Target, a G1 family glutamic endopeptidase from the Terrabacteria group (possibly one domain of it): MTSTGTPFTSITGTWKVPAVSPTKTATYSSNWIGIDGFNNSSLIQTGTESDYYSRSAHYAVWWEILPAAETPITTMTVHPGDVMTASITRGVNSVWTITIADASTGQSSTTTHTYTGPLTSAEWIEEAPTIGGRVATLAHYGSATFDPGTANGITPGFTAADSGAMVQKGIQVSTPSVPDVEADGFNVAYGSTAPSAP

Starting binder, a nanobody: QVQLVESGGGLVQPGGRLRLSCAASGFTIRIRTMQWYRQSPGTERELVAAIAARSGGPDYGDSVKGRFTISRDNAKTTVYLEMNSLKPEDTATYYCSAETYMERYWGRGTQVTVSS

Modelled complex:
Amino acid sequence: MTSTGTPFTSITGTWKVPAVSPTKTATYSSNWIGIDGFNNSSLIQTGTESDYYSRSAHYAVWWEILPAAETPITTMTVHPGDVMTASITRGVNSVWTITIADASTGQSSTTTHTYTGPLTSAEWIEEAPTIGGRVATLAHYGSATFDPGTANGITPGFTAADSGAMVQKGIQVSTPSVPDVEADGFNVAYGSTAPSAP
Amino acid sequence: QVQLVESGGGLVQPGGRLRLSCAASGFTIRIRTMQWYRQSPGTERELVAAIAARSGGPDYGDSVKGRFTISRDNAKTTVYLEMNSLKPEDTATYYCSAETYMERYWGRGTQVTVSS
């Protein structure tokens, strides 16, 4: 979702942590919300990882401000199926607040950071993250739901033009649904078949 | 139009140095990572080096660790490969690659030949 004139100063998102299936080699996935980073080199984001490596699934919570690496939130333990809520909000003097909460466990984390960026995009992402300077092989996450979300305190008004699919090695491996009726939610599925809207 | 254009290849003696450049243009979605791959005739492409926008260090293929260095300019539109202590085994076509949130793109390649 890209700005036409009004900067993005807040984003909220809600997602269920997907369970990942076993894979022969290490695979990784991330669910996150963020501001910037789509069409520029700044990014402030928070989310969860659902990964498969060392013969087991691994789940984590994190925040990140590029170019620094992600910071794990080790005070939170997340499980597949947990409902996460998160917000990233600009305060005064370029101090931003990142809040991420696990509604299923009652755990949460709130941190503040200085961040300066062009504020030109807001995004809700299921992705293969970068590992060791490369985009990782996408984990088999089945399906993920982002619903509901806001941008600048109001409905984002999702359209089909806001969506993107992921291709790896010539194969579409992640496919979004059309937006829901409220235009504030969508599903995304592993594979080339679009799931139903939430 | 998305383009990746490699330059800096050539003929060099064993033990020599080269610097490859790859210029990216026409991208409307941020490039998340850039890589160098190489391929000799009759072989599969192999990773040489990779670099991402986040810190956390570049990644290198085992055969080039300690000899090659990947770097990126401040605008993040050009990636370089500094190649030192070159060996005949480094003879290959070197390809630039870029990954976005959506997919991977390739350049046309530049030839590096290391011979006595």

The site consists mostly of target loops, spanning G37–L43, L66–E70, A128–V135 and G164–A165, alongside strand residues such as E64, E127 and V167. The nanobody meets it mainly through three loops, CDR1, CDR2 and CDR3. Numbering runs sequentially along each chain and follows no antibody scheme. All structures and outcomes here are computed, and none is confirmed by experiment.

## Design 1

Problem: Binder Y101, in CDR3, rests against target W32, F38 and E127. What does Y101R do?

Solution: Computed binding goes down, and the model cannot place the nanobody reliably. Arginine could in principle pair with target E127, but a charged group is probably a poor neighbor for the two aromatic rings.

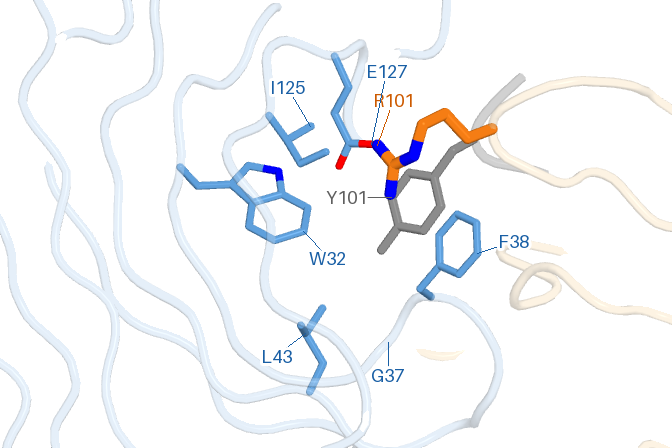
Y101R near target W32, F38 and E127, with the old side chain gray, the new one orange and target residues blue. Only one of the repeated predictions is pictured each time, with dashes for its possible hydrogen bonds; the description keeps to bonds found in a majority of the models.

## Design 2

Problem: In the binder's CDR2, A50 touches target G133, while R54 forms a salt bridge with target E64 and a hydrogen bond with T130. Binder Y101 lies on the aromatic patch. How does A50G+R54Y+Y101R fare?

Solution: The combination is expected to reduce affinity and yields no dependable complex. Y101R is unfavorable alone and may be explanation enough, so little can be said about the other two changes.

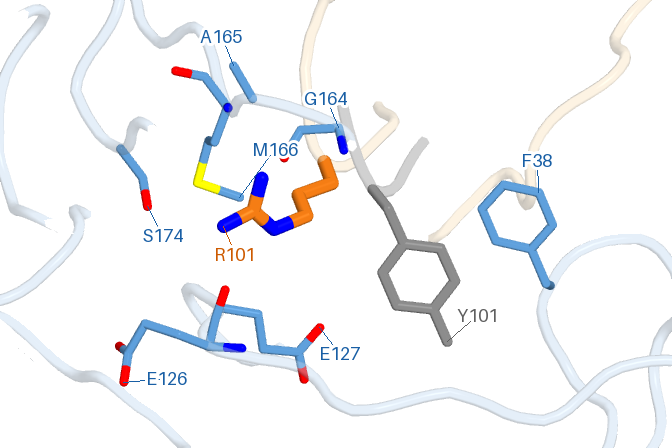
Y101R, with the variant laid onto the earlier pose, near target F38, E127 and M166.

## Design 3

Problem: Next to binder R54, which pairs with target E64, S55 hydrogen-bonds to the backbone of target P67 and A69. What follows from R54Y+S55Y?

Solution: Predicted binding falls, and the binding position becomes uncertain. Two adjacent rings may crowd this CDR2 turn against the target loop, though their effects cannot be separated.

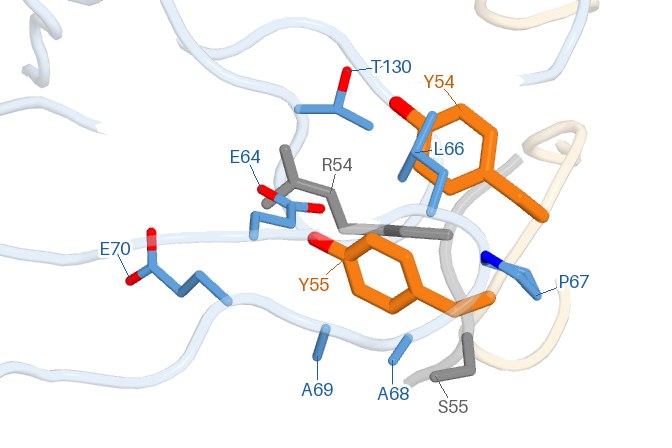
R54Y+S55Y beside target E64, P67, A69 and T130.

## Design 4

Problem: Binder R32, in CDR1, makes a salt bridge with target E127, bonds to the A128 backbone and leans on T130. Binder A50 meets target G133, and M102 in CDR3 touches target G164 and pairs backbones with V167. What happens with R32V+A50S+M102V?

Solution: Computed binding goes down, with no trustworthy arrangement to inspect. Valine cannot reproduce the polar bonds of binder R32, a plausible cause, but the other changes may contribute.

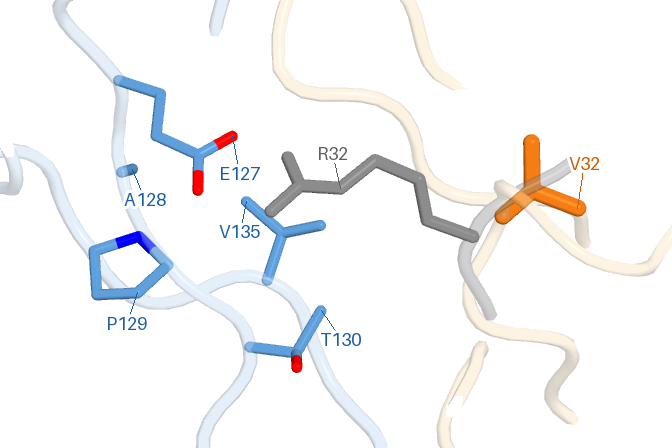
R32V, with the variant laid onto the earlier pose, near target E127, A128 and T130.

## Design 5

Problem: Binder R54 reaches both E64 and T130 on the target. What is the effect of R54M alone?

Solution: It is expected to reduce affinity, and the complex is no longer modelled with confidence. Methionine keeps much of arginine's length without its charge or hydrogen bond donors, so it probably occupies a polar spot while offering little in return.

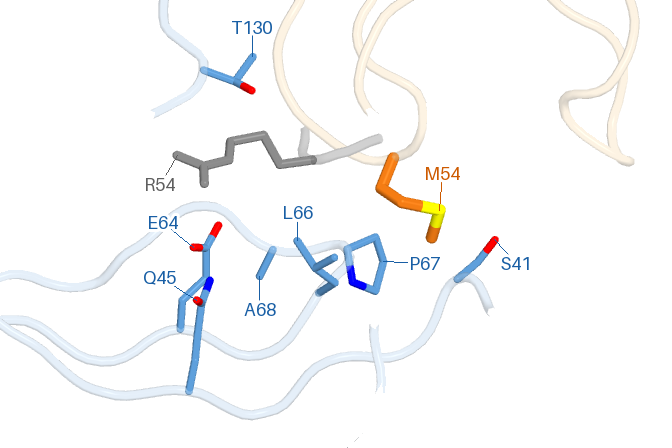
R54M near target E64, L66 and T130.

## Design 6

Problem: Binder R32 engages target E127, A128 and T130. How does R32I compare?

Solution: Computed binding goes down, and no clear docking emerges. This single change suggests that the arginine itself matters, since a shorter, nonpolar side chain can neither balance target E127 nor donate a bond to the A128 backbone.

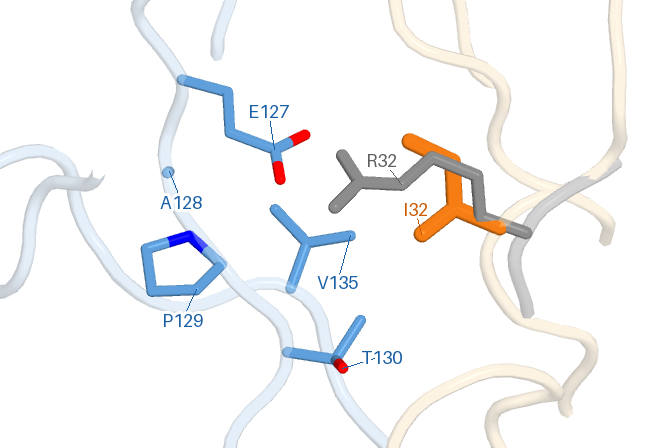
R32I beside target E127, A128 and T130.

## Design 7

Problem: Binder D59, in CDR2, sits against target G132 and forms a salt bridge with R134. What does D59Q bring?

Solution: Lower affinity is predicted, along with an unsettled placement. Glutamine can still hydrogen-bond but is neutral and longer, so the likely cost is the lost charge pairing with target R134.

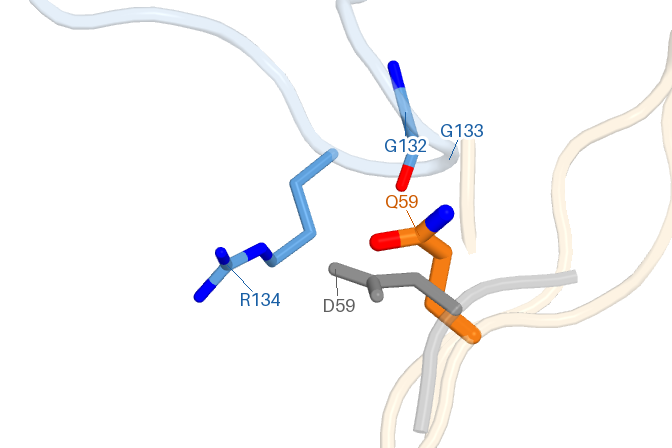
D59Q near target G132, G133 and R134.

## Design 8

Problem: In CDR1, binder R30 bonds to the backbone of target G37, F38 and N40 and touches S41, while R32 pairs with target E127. Binder I51, in CDR2, only grazes target G133. What comes of R30P+R32F+I51L?

Solution: Together they are expected to reduce affinity, leaving the fit unresolved. Proline lacks both a backbone NH and arginine's donors, and phenylalanine cannot form a salt bridge. Either loss could be responsible, and the part played by I51L is unknown.

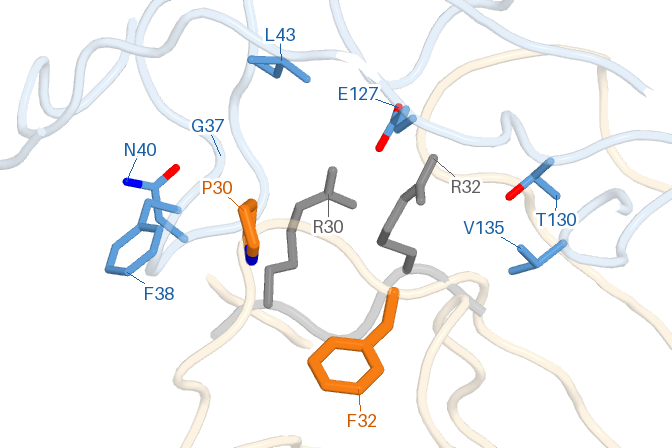
R30P+R32F among target G37, F38, N40 and E127.

## Design 9

Problem: Binder I51 makes only glancing contact with target G133. How does the nanobody respond to I51Y?

Solution: Computed binding goes down, without a credible model of the complex. So faint a contact does not explain this. Position 51 usually faces into a nanobody's fold, so a larger ring may distort CDR2.

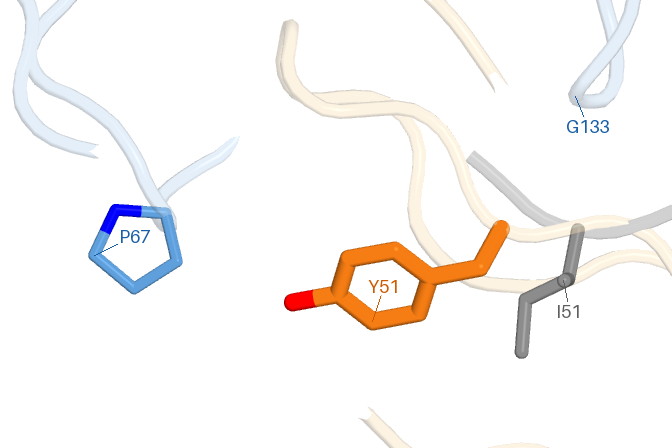
I51Y near target P67 and G133.

## Design 10

Problem: Binder R104, in CDR3, has no consistent contact with the target. What results from R104E?

Solution: The change is expected to enhance affinity and is carried forward. Binder E104 just brushes target K169 and G170. No salt bridge appears, but replacing a positive charge with a negative one near that lysine may improve the local electrostatics.

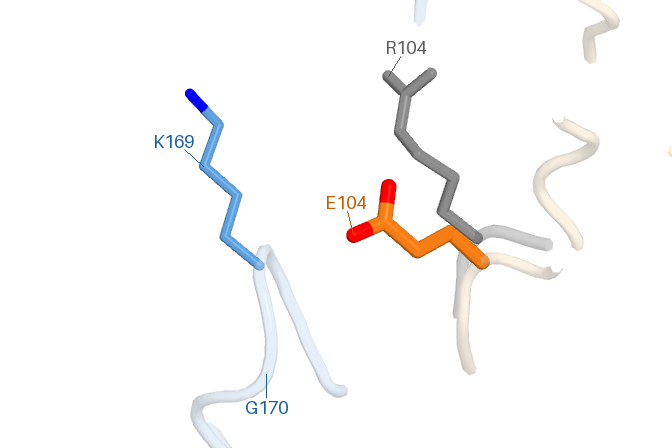
R104E near target K169 and G170.

## Design 11

Problem: The best design so far carries R104E. Its T33, in CDR1, lies against target T130, G133 and R134, and its M102 meets target G164 and V167. What does adding T33S+M102F do?

Solution: Computed binding goes up, and both changes stay. Binder S33 hydrogen-bonds to the target G133 backbone, while F102 keeps the methionine's contacts and adds target F38. Binder R32 gains target V135 and A52 gains T130, although R30 loses its bond to target N40 and its contact with S41. Aromatic packing and a closer fit to the loop may both help, but neither change is tested alone.

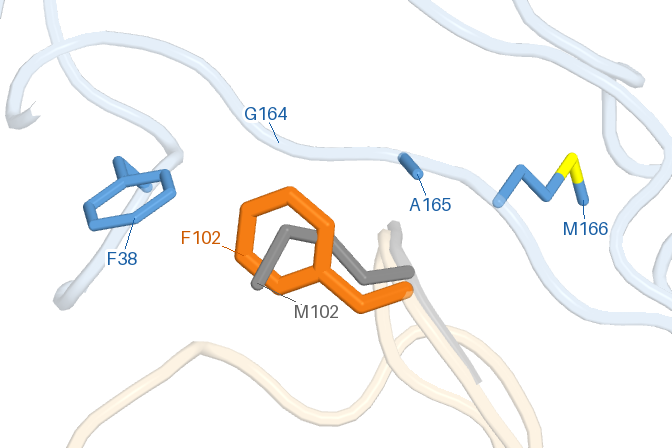
M102F beside target F38, G164 and M166.

## Design 12

Problem: Binder T28, in CDR1, skims target F38 and N39. What does T28P do to the best design so far?

Solution: Predicted affinity drops. Binder P28 skims only target N39, and R30 regains its bond to the target N40 backbone, but binder I51 loses a backbone bond with target G133. Proline's rigidity may shift the nanobody's seating, though that link is uncertain.

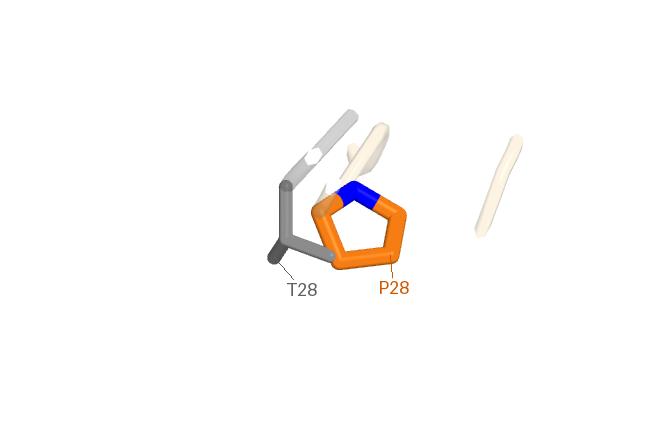
T28P, with no target residue close enough to be drawn.

## Design 13

Problem: Binder I29, in CDR1, rests on target F38, and R32 now contacts target E127, A128, T130 and V135. Where does I29V+R32W lead?

Solution: Computed binding goes down sharply, and the model finds no convincing placement. Tryptophan removes the salt bridge and adds bulk, consistent with the other replacements of binder R32. The shorter valine may also cover target F38 less well.

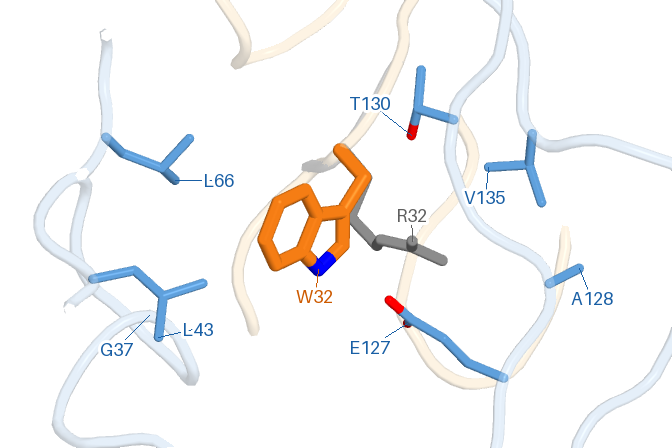
R32W near target E127, A128, T130 and V135.

## Design 14

Problem: Binder Q35, at the end of CDR1, touches target R134. Binder R54 currently engages target E64, L66 and T130, and Y101 lies on target W32 and F38. What is the outcome of Q35Y+R54G+Y101I?

Solution: The trio is expected to enhance affinity and joins the best design so far. Binder Y35 keeps target R134 and adds a hydrogen bond to the V135 backbone, and binder I101 settles on target I125. Binder G54 gives up the salt bridge but pairs backbones with target P67. Binder S55 loses its own backbone pairing there and moves onto target T130, I131 and G132. Binder R30 loses contact with target N40, and D59 with G132.

Glycine may let the turn rearrange in a way that methionine and tyrosine do not, while isoleucine suits nonpolar surroundings. No single change can take the credit, but the salt bridge to target E64 appears dispensable in this combination.

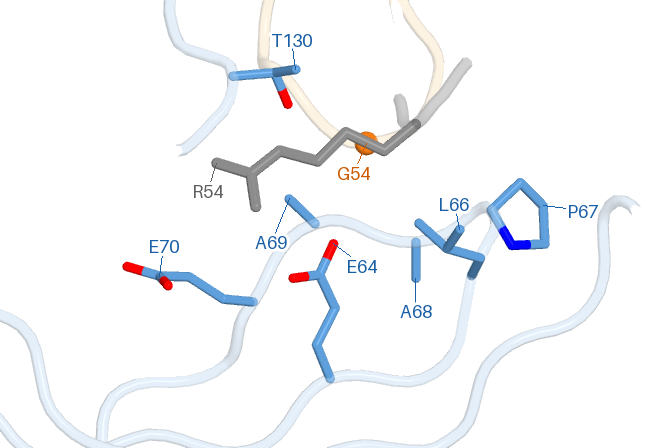
R54G near target E64, L66, P67 and T130.

## Design 15

Problem: Binder A52, in CDR2, nestles against target T130 and G133. What does A52T do?

Solution: Computed binding holds about level, and the change is not kept. Binder T52 touches target G133 and pairs with its backbone. Binder S55 trades target T130 and I131 for A69, D59 gains a bond to target G133, and G54 loses its bond to target P67. These gains and losses seem to cancel.

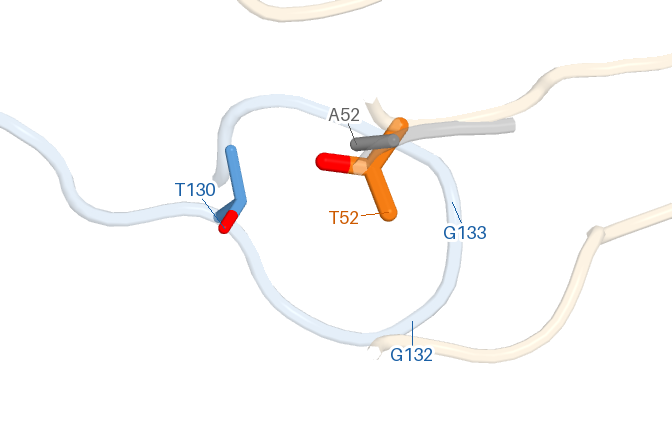
A52T beside target T130, G132 and G133.

## Design 16

Problem: Binder S33 now bonds to the backbone of target G133 and V135, and A50 sits against target G133. How does S33E+A50Y turn out?

Solution: The pair is expected to reduce affinity greatly, and no reliable complex is predicted. Both changes add bulk where the target loop lies close, and glutamate lacks serine's hydroxyl donor. Crowding is a likely cause, though either change could dominate.

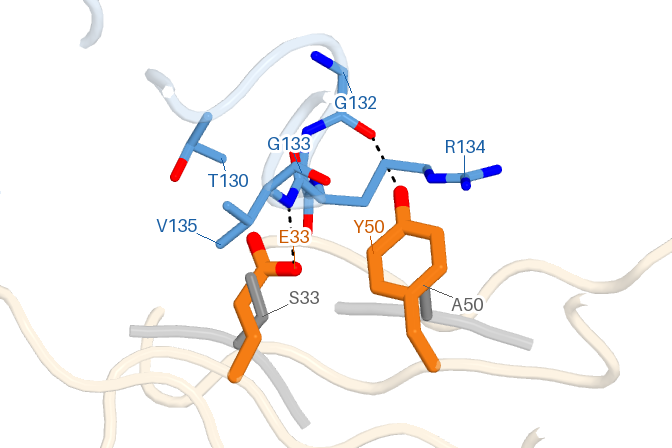
S33E+A50Y along target G132, G133, R134 and V135.

## What the predictions favor

The best overall is design 14, which carries T33S+Q35Y+R54G+Y101I+M102F+R104E. Its interface is modelled with confidence, and its predicted binding is far stronger than that of the starting nanobody.

Final sequence: QVQLVESGGGLVQPGGRLRLSCAASGFTIRIRSMYWYRQSPGTERELVAAIAAGSGGPDYGDSVKGRFTISRDNAKTTVYLEMNSLKPEDTATYYCSAETIFEEYWGRGTQVTVSS

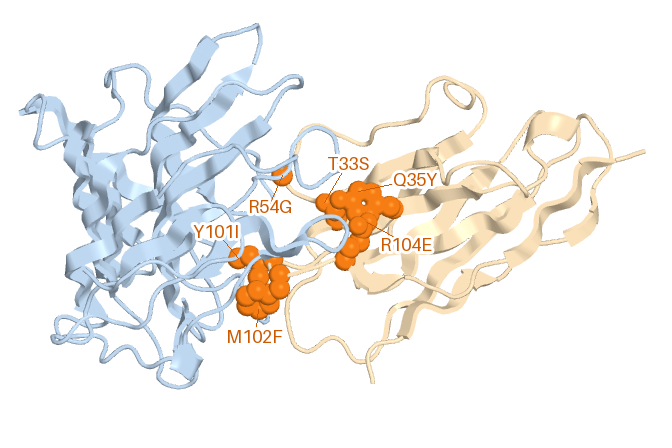
The whole final complex, with the target pale blue, the binder pale orange and side chains that differ from the start as orange spheres.

The predictions favor a binder that holds the target's A128–V135 loop with matched charges: arginine at binder 32 for target E127, and aspartate at 59 for target R134. Around target G133, they favor small binder side chains at 33, 50, 52 and 55, with isoleucine retained at 51. Binder S33 and Y35 supply hydrogen bonds to this loop's backbone, and G54 meets the backbone of target P67.

Nonpolar binder residues suit the other side of the site, with I29 and F102 on target F38 and I101 on target I125. Binder R30 and F102 also make backbone bonds to target F38 and V167, respectively, and glutamate is preferred to arginine at binder 104, near target K169. The support for S33, Y35, G54, I101 and F102 comes only from combined changes.

In the binder, the predictions argue against removing the charge at 32 or 59, and against arginine at 101, methionine at 54, tyrosine at 51 or proline at 28. Less certainly, they also discourage bulky side chains at the CDR1 and CDR2 positions closest to target G133.